# Nanobody variants against the Staphylococcus aureus agr operon hydrolase

Target, the hydrolase in the agr operon of Staphylococcus aureus: MKVQIYQLPIVFGDSSKNETQITQWFEKNMNAEVDVVVLPEMWNNGYDLEHLNEKADNNLGQSFSFIKHLAEKYKVDIVAGSVSNIRNNQIFNTAFSVNKSGQLINEYDKVHLVPMLREHEFLTAGEYVAEPFQLSDGTYVTQLICYDLRFPELLRYPARSGAKIAFYVAQWPMSRLQHWHSLLKARAIENNMFVIGTNSTGFDGNTEYAGHSIVINPNGDLVGELNESADILTVDLNLNEVEQQRENIPVFKSIKLDLYK

Starting nanobody (both chains are numbered sequentially, with no antibody scheme): QVQLVESGGGLVQAGGSLRLSCAASGFTISLSSMHWYRQAPGKEREWVAAISPLLGNTHYADSVKGRFTISRDNAKNTVYLQMNSLKPEDTAVYYCNVLVVTDSGQNVEYWGQGTQVTVSS

Predicted complex (target, then binder):
Amino acid sequence: MKVQIYQLPIVFGDSSKNETQITQWFEKNMNAEVDVVVLPEMWNNGYDLEHLNEKADNNLGQSFSFIKHLAEKYKVDIVAGSVSNIRNNQIFNTAFSVNKSGQLINEYDKVHLVPMLREHEFLTAGEYVAEPFQLSDGTYVTQLICYDLRFPELLRYPARSGAKIAFYVAQWPMSRLQHWHSLLKARAIENNMFVIGTNSTGFDGNTEYAGHSIVINPNGDLVGELNESADILTVDLNLNEVEQQRENIPVFKSIKLDLYK
Amino acid sequence: QVQLVESGGGLVQAGGSLRLSCAASGFTISLSSMHWYRQAPGKEREWVAAISPLLGNTHYADSVKGRFTISRDNAKNTVYLQMNSLKPEDTAVYYCNVLVVTDSGQNVEYWGQGTQVTVSS
């Protein structure tokens, strides 16, 4: 499986300019061998939280139509990061994915809002955990958002349900880069799966984003990593490594749910 | 190599109409959002309208909704702003704007020279 990871410098509060850079990155970098593209968190407006009542998408209408068009044109599955999205007069941080046939195959609202950034003042937390879903080739994967990375409970369920890849889509700050590395590695090792961290880069006037989009294999080894600059990370995944690792270290067979809180 | 050239400005009476054009070269306009901004004397530049890449969704500032229409002609590589029911407060220099991604993945914004619109009362 060939994956392209788009480490975008998100344009603060300008969804049309963000669609432009995504469009042009596809035009310049897509080829027939790419199976999956991954986008970062909140790529439509960034963290322009105070203006989301006016700027957020509505029921994914614009964001889904845009990503569907790209997925169909280039015949590629898109793990489409997340967008600010109004549903029932509430603003969510909504992750979604579209397969190469243009079908919406995943939708997930961020469960863990960042208290230190007062995200709860502008956003509503999701009420449902992330589910596993299938890519076009039948591979089970899952998609989680940024601060969700600090909560290993959220990945364990999809991992036990057969997910082979976890996509963490983020706008992770430079000041927490060491946590980004350590937590993503831990998530891969403890669940015997590929973990892909997709981050933004640049300064939005408030936060410097780390970049350092990264791919970690089921053994916790580095497959690839970007620096802090806007760039694309391209990797080839051998998904048989997940089955082999889970046979070698069969942690799921030893889970004692009756003992845990 | 990227250029934006605005035209179609002028003097018009209140309630009148003008059509602005932005001729683009050095990039394909259907792959970029195209924006109109305006700047009145002594004021900050303000956003007016945009047309999104690919699908061509249109967006407008509240001050111009229902009066202005942005459109594009991909064959001519040109963006238009149709301005109807013009008011004296629409008097400004109007600028075309685009964001282009370089071969190195850098975002660069380009501006045209501007075209003057003057609405007399």

All structures and changes in binding described here are predictions, not measurements.

## Variant 1

Leu31→Phe with Leu99→Phe has a strongly unfavorable predicted effect on binding. In the baseline, the best design so far, Leu31 in CDR1 rests against target Thr23 and Glu27, and Leu99 in CDR3 against target Lys17. The variant has no reliable pose, so crowding by either ring is only a possibility.

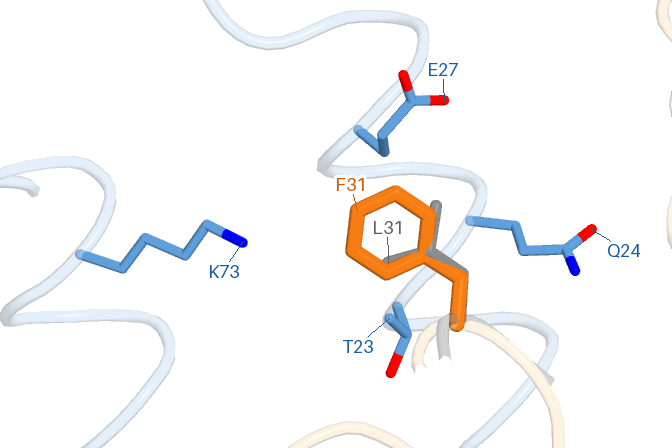
Leu31→Phe near target Thr23, Gln24, Glu27 and Lys73, with the old side chain gray, the new one orange and target residues blue. Dashes in these pictures mark polar contacts in a single prediction; the discussion ignores those that don't recur across predictions.

## Variant 2

Carrying Ser33→Leu in CDR1 and Gly105→Phe in CDR3, the binder is predicted to bind far worse than the baseline. Ser33 hydrogen-bonds to target Thr20 and the backbone of Ser16; leucine, lacking a hydroxyl, keeps only the bond from its own backbone to Thr20. The binder's Ser52 also loses its bond to target Ser16. Phe105 gains contact with target Trp25, Ala230, Asp231 and Ile232, but the disrupted polar network may cost more.

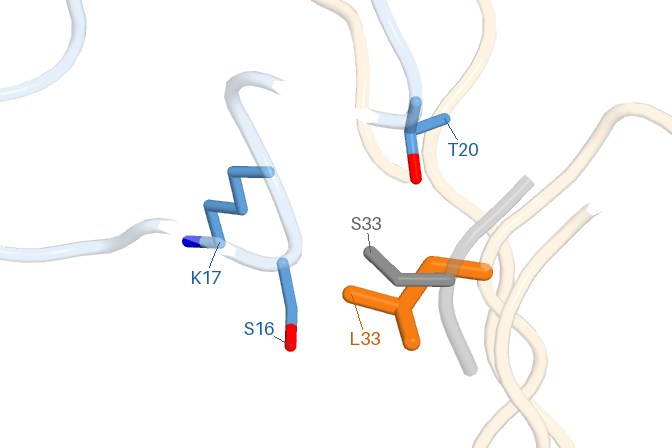
Ser33→Leu beside target Ser16, Lys17 and Thr20.

## Variant 3

His35→Trp with Asp103→Val greatly weakens predicted binding, and the pose becomes uncertain. In the baseline, His35 in CDR1 lies against target Lys17, while Asp103 in CDR3 forms a salt bridge with target Lys28. Valine cannot supply that charge, and tryptophan may be too bulky.

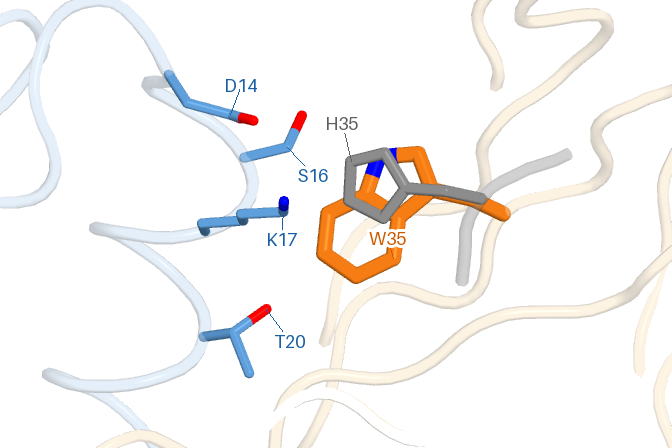
His35→Trp among target Asp14, Ser16, Lys17 and Thr20.

## Variant 4

The Ser32→Glu, Pro53→Tyr variant is expected to bind much less tightly than the baseline. Ser32 in CDR1 normally hydrogen-bonds to target Gln24, and Pro53 in CDR2 touches target Glu19. Both replacements are larger, and losing proline may loosen the loop, but no dependable pose is available to check this.

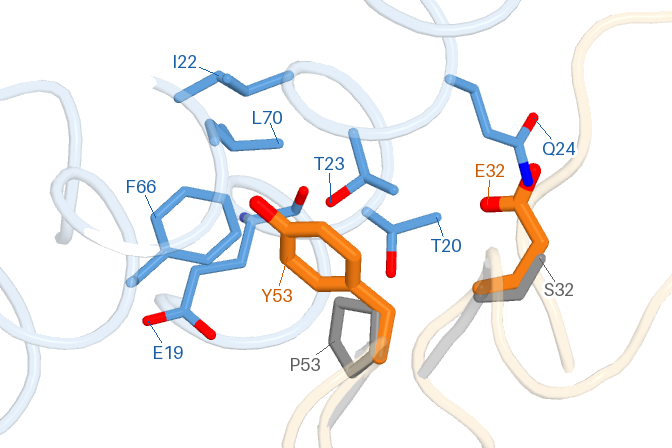
Pro53→Tyr and Ser32→Glu overlaid on the earlier design's pose, near target Glu19, Thr20, Thr23, Gln24 and Phe66.

## Variant 5

For Leu99→His and Asn107→Phe, both in CDR3, the computed effect is very unfavorable. The changes remove the leucine next to target Lys17 and the amide that hydrogen-bonds to target Gln21. Rings may suit neither site, although the complex is too uncertain to say.

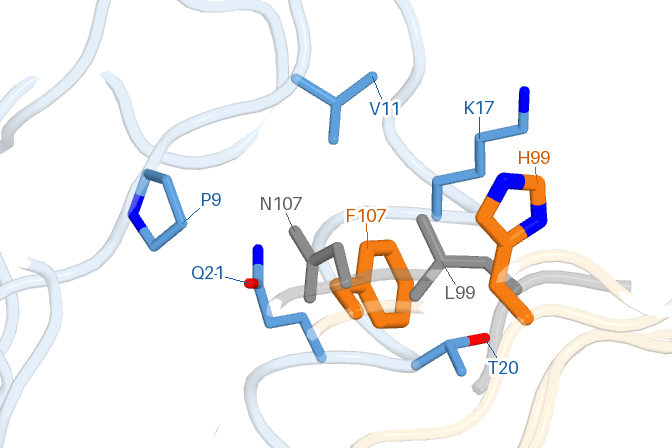
Asn107→Phe and Leu99→His with target Pro9, Val11, Lys17, Thr20 and Gln21.

## Variant 6

With Leu55→Gly in CDR2 and Val100→Glu in CDR3, the binder is modelled as binding far worse, with no clear placement on the target. Leu55 covers target Ser65 and His69, which glycine has no side chain to do. Val100 only grazes target Gln24, so its contacts say little about the added charge.

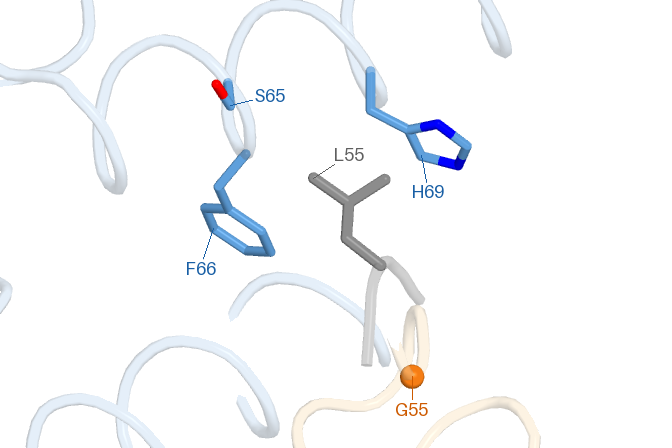
Leu55→Gly superimposed on the earlier design's pose, beside target Ser65, Phe66 and His69.

## Variant 7

Ser52→Asn in CDR2 with Gln106→Arg in CDR3 strengthens predicted binding. Ser52 hydrogen-bonds to target Ser16; the longer asparagine keeps that bond, nestles against Ser16 and also bonds to target Glu19. An amide can both donate and accept hydrogen bonds, which suits these neighbors. Position 106 makes no lasting contact before or after, so Asn52 is the likelier contributor, though it is not tested alone. Both changes enter the baseline.

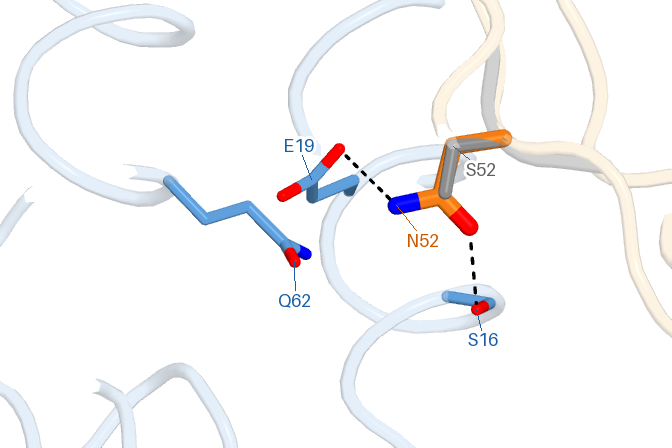
Ser52→Asn with target Ser16, Glu19 and Gln62.

## Variant 8

The variant with Thr102→Pro and Asn107→Asp in CDR3 is predicted to bind far less tightly than the new baseline. Position 102 brushes target Lys28 either way. Asn107 now only skims target Pro9, Val11 and Gln21, while aspartate sits closer against Gln21. These contacts do not explain the drop; proline might strain the loop, or the charge might be costly to shield from water.

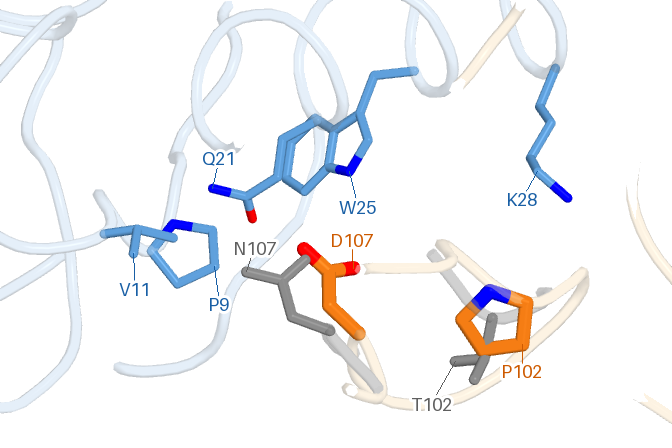
Asn107→Asp and Thr102→Pro near target Pro9, Val11, Gln21, Trp25 and Lys28.

## Variant 9

The predicted effect of Leu31→Ser with Leu54→Tyr is unfavorable. Serine gives up Leu31's close contact with target Thr23 and Glu27 and its backbone bond to Gln24. In CDR2, Tyr54 keeps target Thr23 and His69 and gains hydrogen bonds to Glu27 and Lys73, but loses leucine's contact with Phe66 and Leu70. Exposed hydrogen bonds compete with water and may not repay the lost hydrophobic burial.

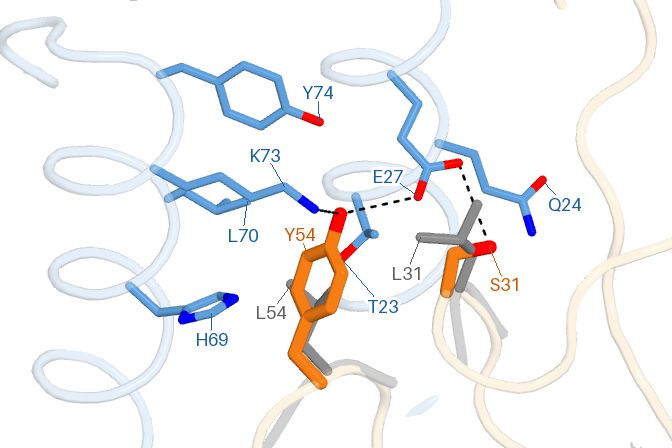
Leu54→Tyr and Leu31→Ser near target Thr23, Gln24, Glu27, His69, Leu70 and Lys73.

## Variant 10

Bearing Ser32→Gln and Leu99→Tyr, the binder is expected to bind far worse than the baseline. The changes enlarge the side chains facing target Gln24 and Lys17, respectively. Space may be limited at either site, but the prediction settles on no trustworthy pose.

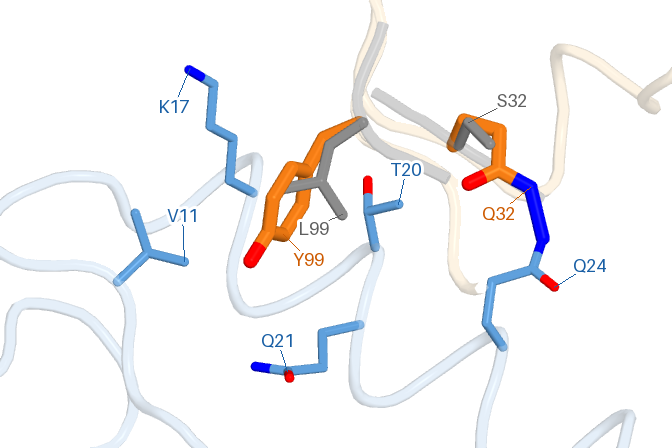
Leu99→Tyr and Ser32→Gln with target Val11, Lys17, Thr20, Gln21 and Gln24.

## Variant 11

Ser32→Lys with Val101→Ile sharply weakens computed binding and leaves the pose unresolved. Val101 in CDR3 fits against target Gln21, Gln24 and Trp25, with its backbone bonded to Gln24. Isoleucine adds only one carbon, whereas lysine puts a long, charged chain in place of Ser32's hydroxyl, yet either could be responsible.

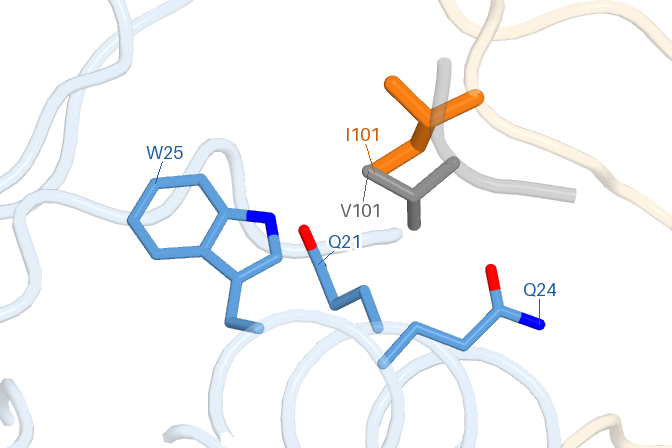
Val101→Ile laid onto the earlier design's pose, with target Gln21, Gln24 and Trp25.

## Variant 12

The Asn97→Phe, Val101→Ile variant is predicted to bind much less tightly. In CDR3, Phe97 touches target Lys17 but cannot make asparagine's hydrogen bond to it. Ile101 gains a backbone bond to target Lys28 and loses contact with Trp25. Both variants containing Ile101 fare badly, which casts suspicion on it without isolating it.

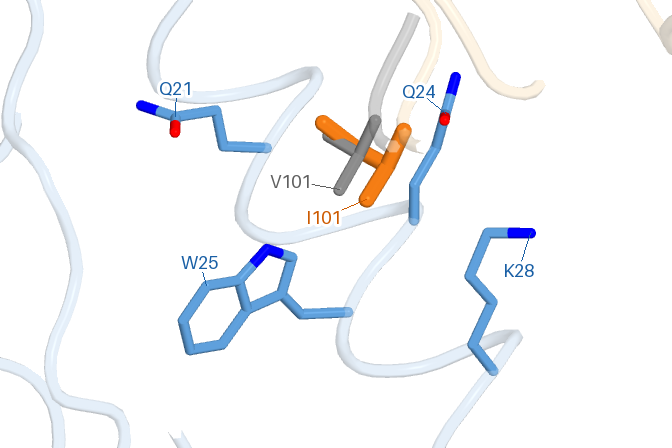
Val101→Ile beside target Gln21, Gln24, Trp25 and Lys28.

## Variant 13

Ser32→Leu with His59→Ser has a markedly unfavorable modelled effect. Leu32 lies against target Thr20 and Gln24 but lacks serine's hydrogen bond to Gln24, and the binder's Leu31 loses its backbone bond to the same residue. In CDR2, shortening His59 removes a faint contact with target Gln62. The lost bonds to Gln24 seem the likelier cause.

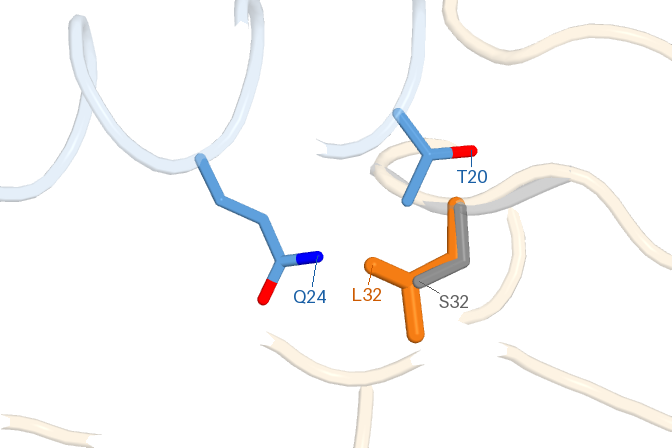
Ser32→Leu with target Thr20 and Gln24.

## Variant 14

Carrying Asn52→Asp and Asn107→Thr, the binder is predicted to bind far worse. Asp52 keeps the bond to target Ser16 and adds one to Gln62, but places a negative charge near Glu19, formerly a hydrogen-bond partner. Thr107 bonds to target Gln21, while the binder's Asn97 loses its bond to target Lys17. Repulsion from Glu19 plausibly contributes.

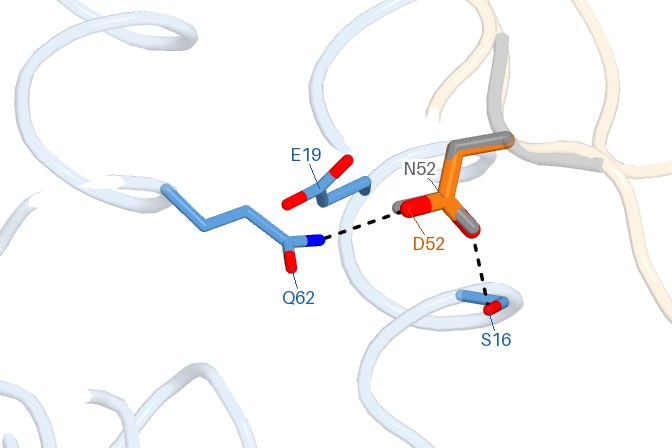
Asn52→Asp near target Ser16, Glu19 and Gln62.

## Variant 15

Leu55→Ile with Leu99→Val greatly weakens predicted binding. Ile55 still meets target Ser65 and His69, and Val99 still meets Lys17. However, the binder's Asn97 loses its bond to Lys17, while its Val101 and Thr102 gain backbone bonds to target Lys28. Branching nearer the backbone may shift the loops, though the contacts hardly account for so large a loss.

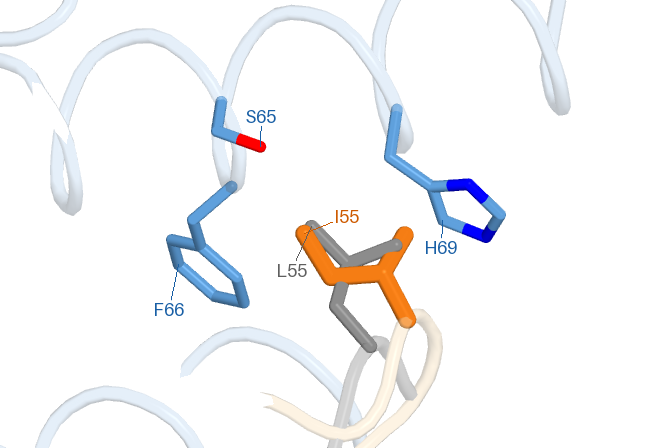
Leu55→Ile beside target Ser65, Phe66 and His69.

## Variant 16

The Ser30→Arg, Gly105→Leu variant is expected to bind more tightly than the baseline. Where glycine only grazes the target, Leu105 settles against Trp25, Asp231 and Ile232, and the binder's Val101 gains contact with target Lys28. In CDR1, Ser30 has no stable partner, and arginine brings a like charge near target Lys73. The gain therefore probably comes from hydrophobic burial at 105; phenylalanine reached this patch in variant 2, but alongside Ser33→Leu. Both changes are carried forward.

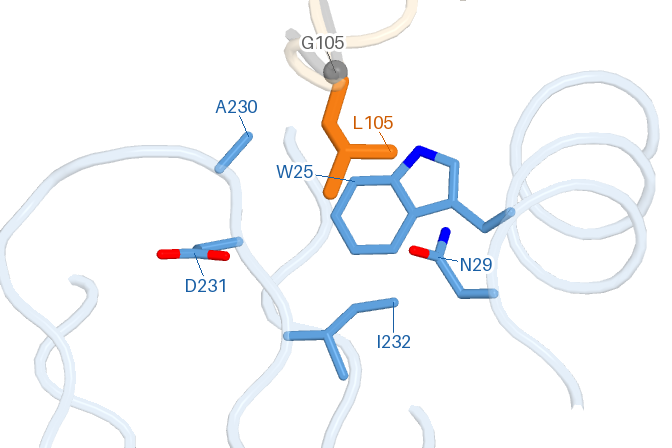
Gly105→Leu with target Trp25, Asn29, Ala230, Asp231 and Ile232.

## Variant 17

The predicted effect of Leu31→Ile with Ser32→Thr is about neutral, and the baseline stays. Ile31 lies against target Thr23, Gln24 and Glu27, though without leucine's backbone bond. Thr32 keeps the hydrogen bond to Gln24 and adds contact with target Thr20, while the binder's Pro53 loses contact with Thr23. Preserving a small hydroxyl side chain may explain why this change at 32 is tolerated.

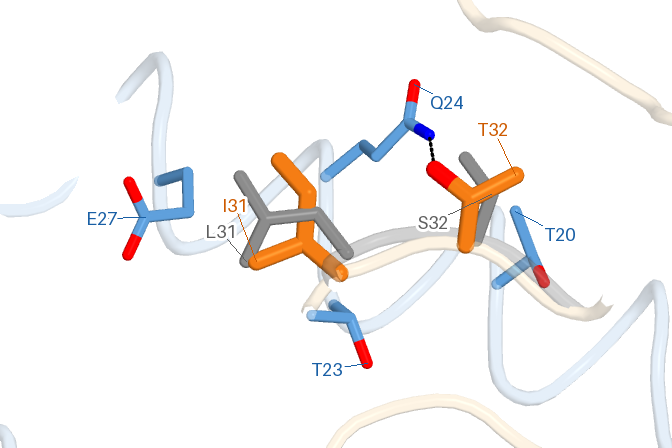
Leu31→Ile and Ser32→Thr near target Thr20, Thr23, Gln24 and Glu27.

## The best design and what the target wants

Variant 16 is the best overall, carrying Ser30→Arg, Ser52→Asn, Gly105→Leu and Gln106→Arg. It has a confidently modelled interface and is predicted to bind far better than the starting nanobody.

Final sequence: QVQLVESGGGLVQAGGSLRLSCAASGFTIRLSSMHWYRQAPGKEREWVAAINPLLGNTHYADSVKGRFTISRDNAKNTVYLQMNSLKPEDTAVYYCNVLVVTDSLRNVEYWGQGTQVTVSS

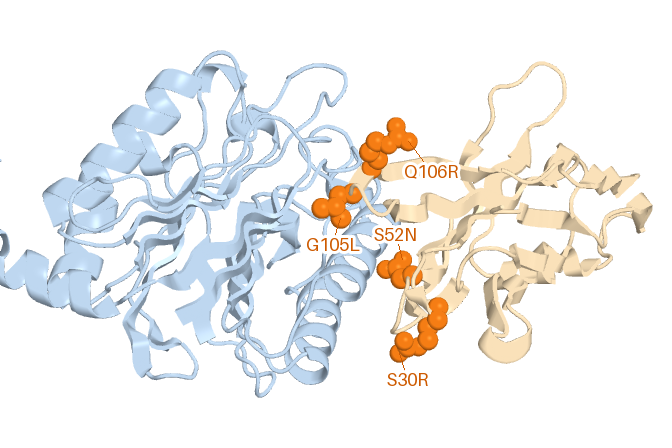
The final complex, with the target pale blue, the binder pale orange and side chains that differ from the start shown as orange spheres.

Because every variant combines changes, preferences at single positions are inferences. Along the target helix bearing Ser16 to Lys28, the predictions favor compact polar side chains on the binder: serine or threonine at 32 for Gln24, serine at 33 for Ser16 and Thr20, and neutral asparagine at 52 for Ser16 and Glu19. They favor keeping the binder's His35, Tyr37, Asn97, Leu99 and Glu109 around target Lys17, its Asp103 opposite Lys28, and its Asn107 by Gln21.

Around this polar core, they favor aliphatic side chains of the right shape: leucine or isoleucine at 31, leucines at 54 and 55 against the target helix bearing Phe66 and His69, valine at 101 against Trp25, and leucine at 105 reaching Trp25 and Ile232. The arginines at 30 and 106 show no favorable contact of their own.

The predictions argue against long side chains at 32 or 33, aromatic rings around target Lys17, negative charge beside target Glu19, and trading hydrophobic contact for exposed hydrogen bonds. They favor adding contacts while leaving the existing polar network intact.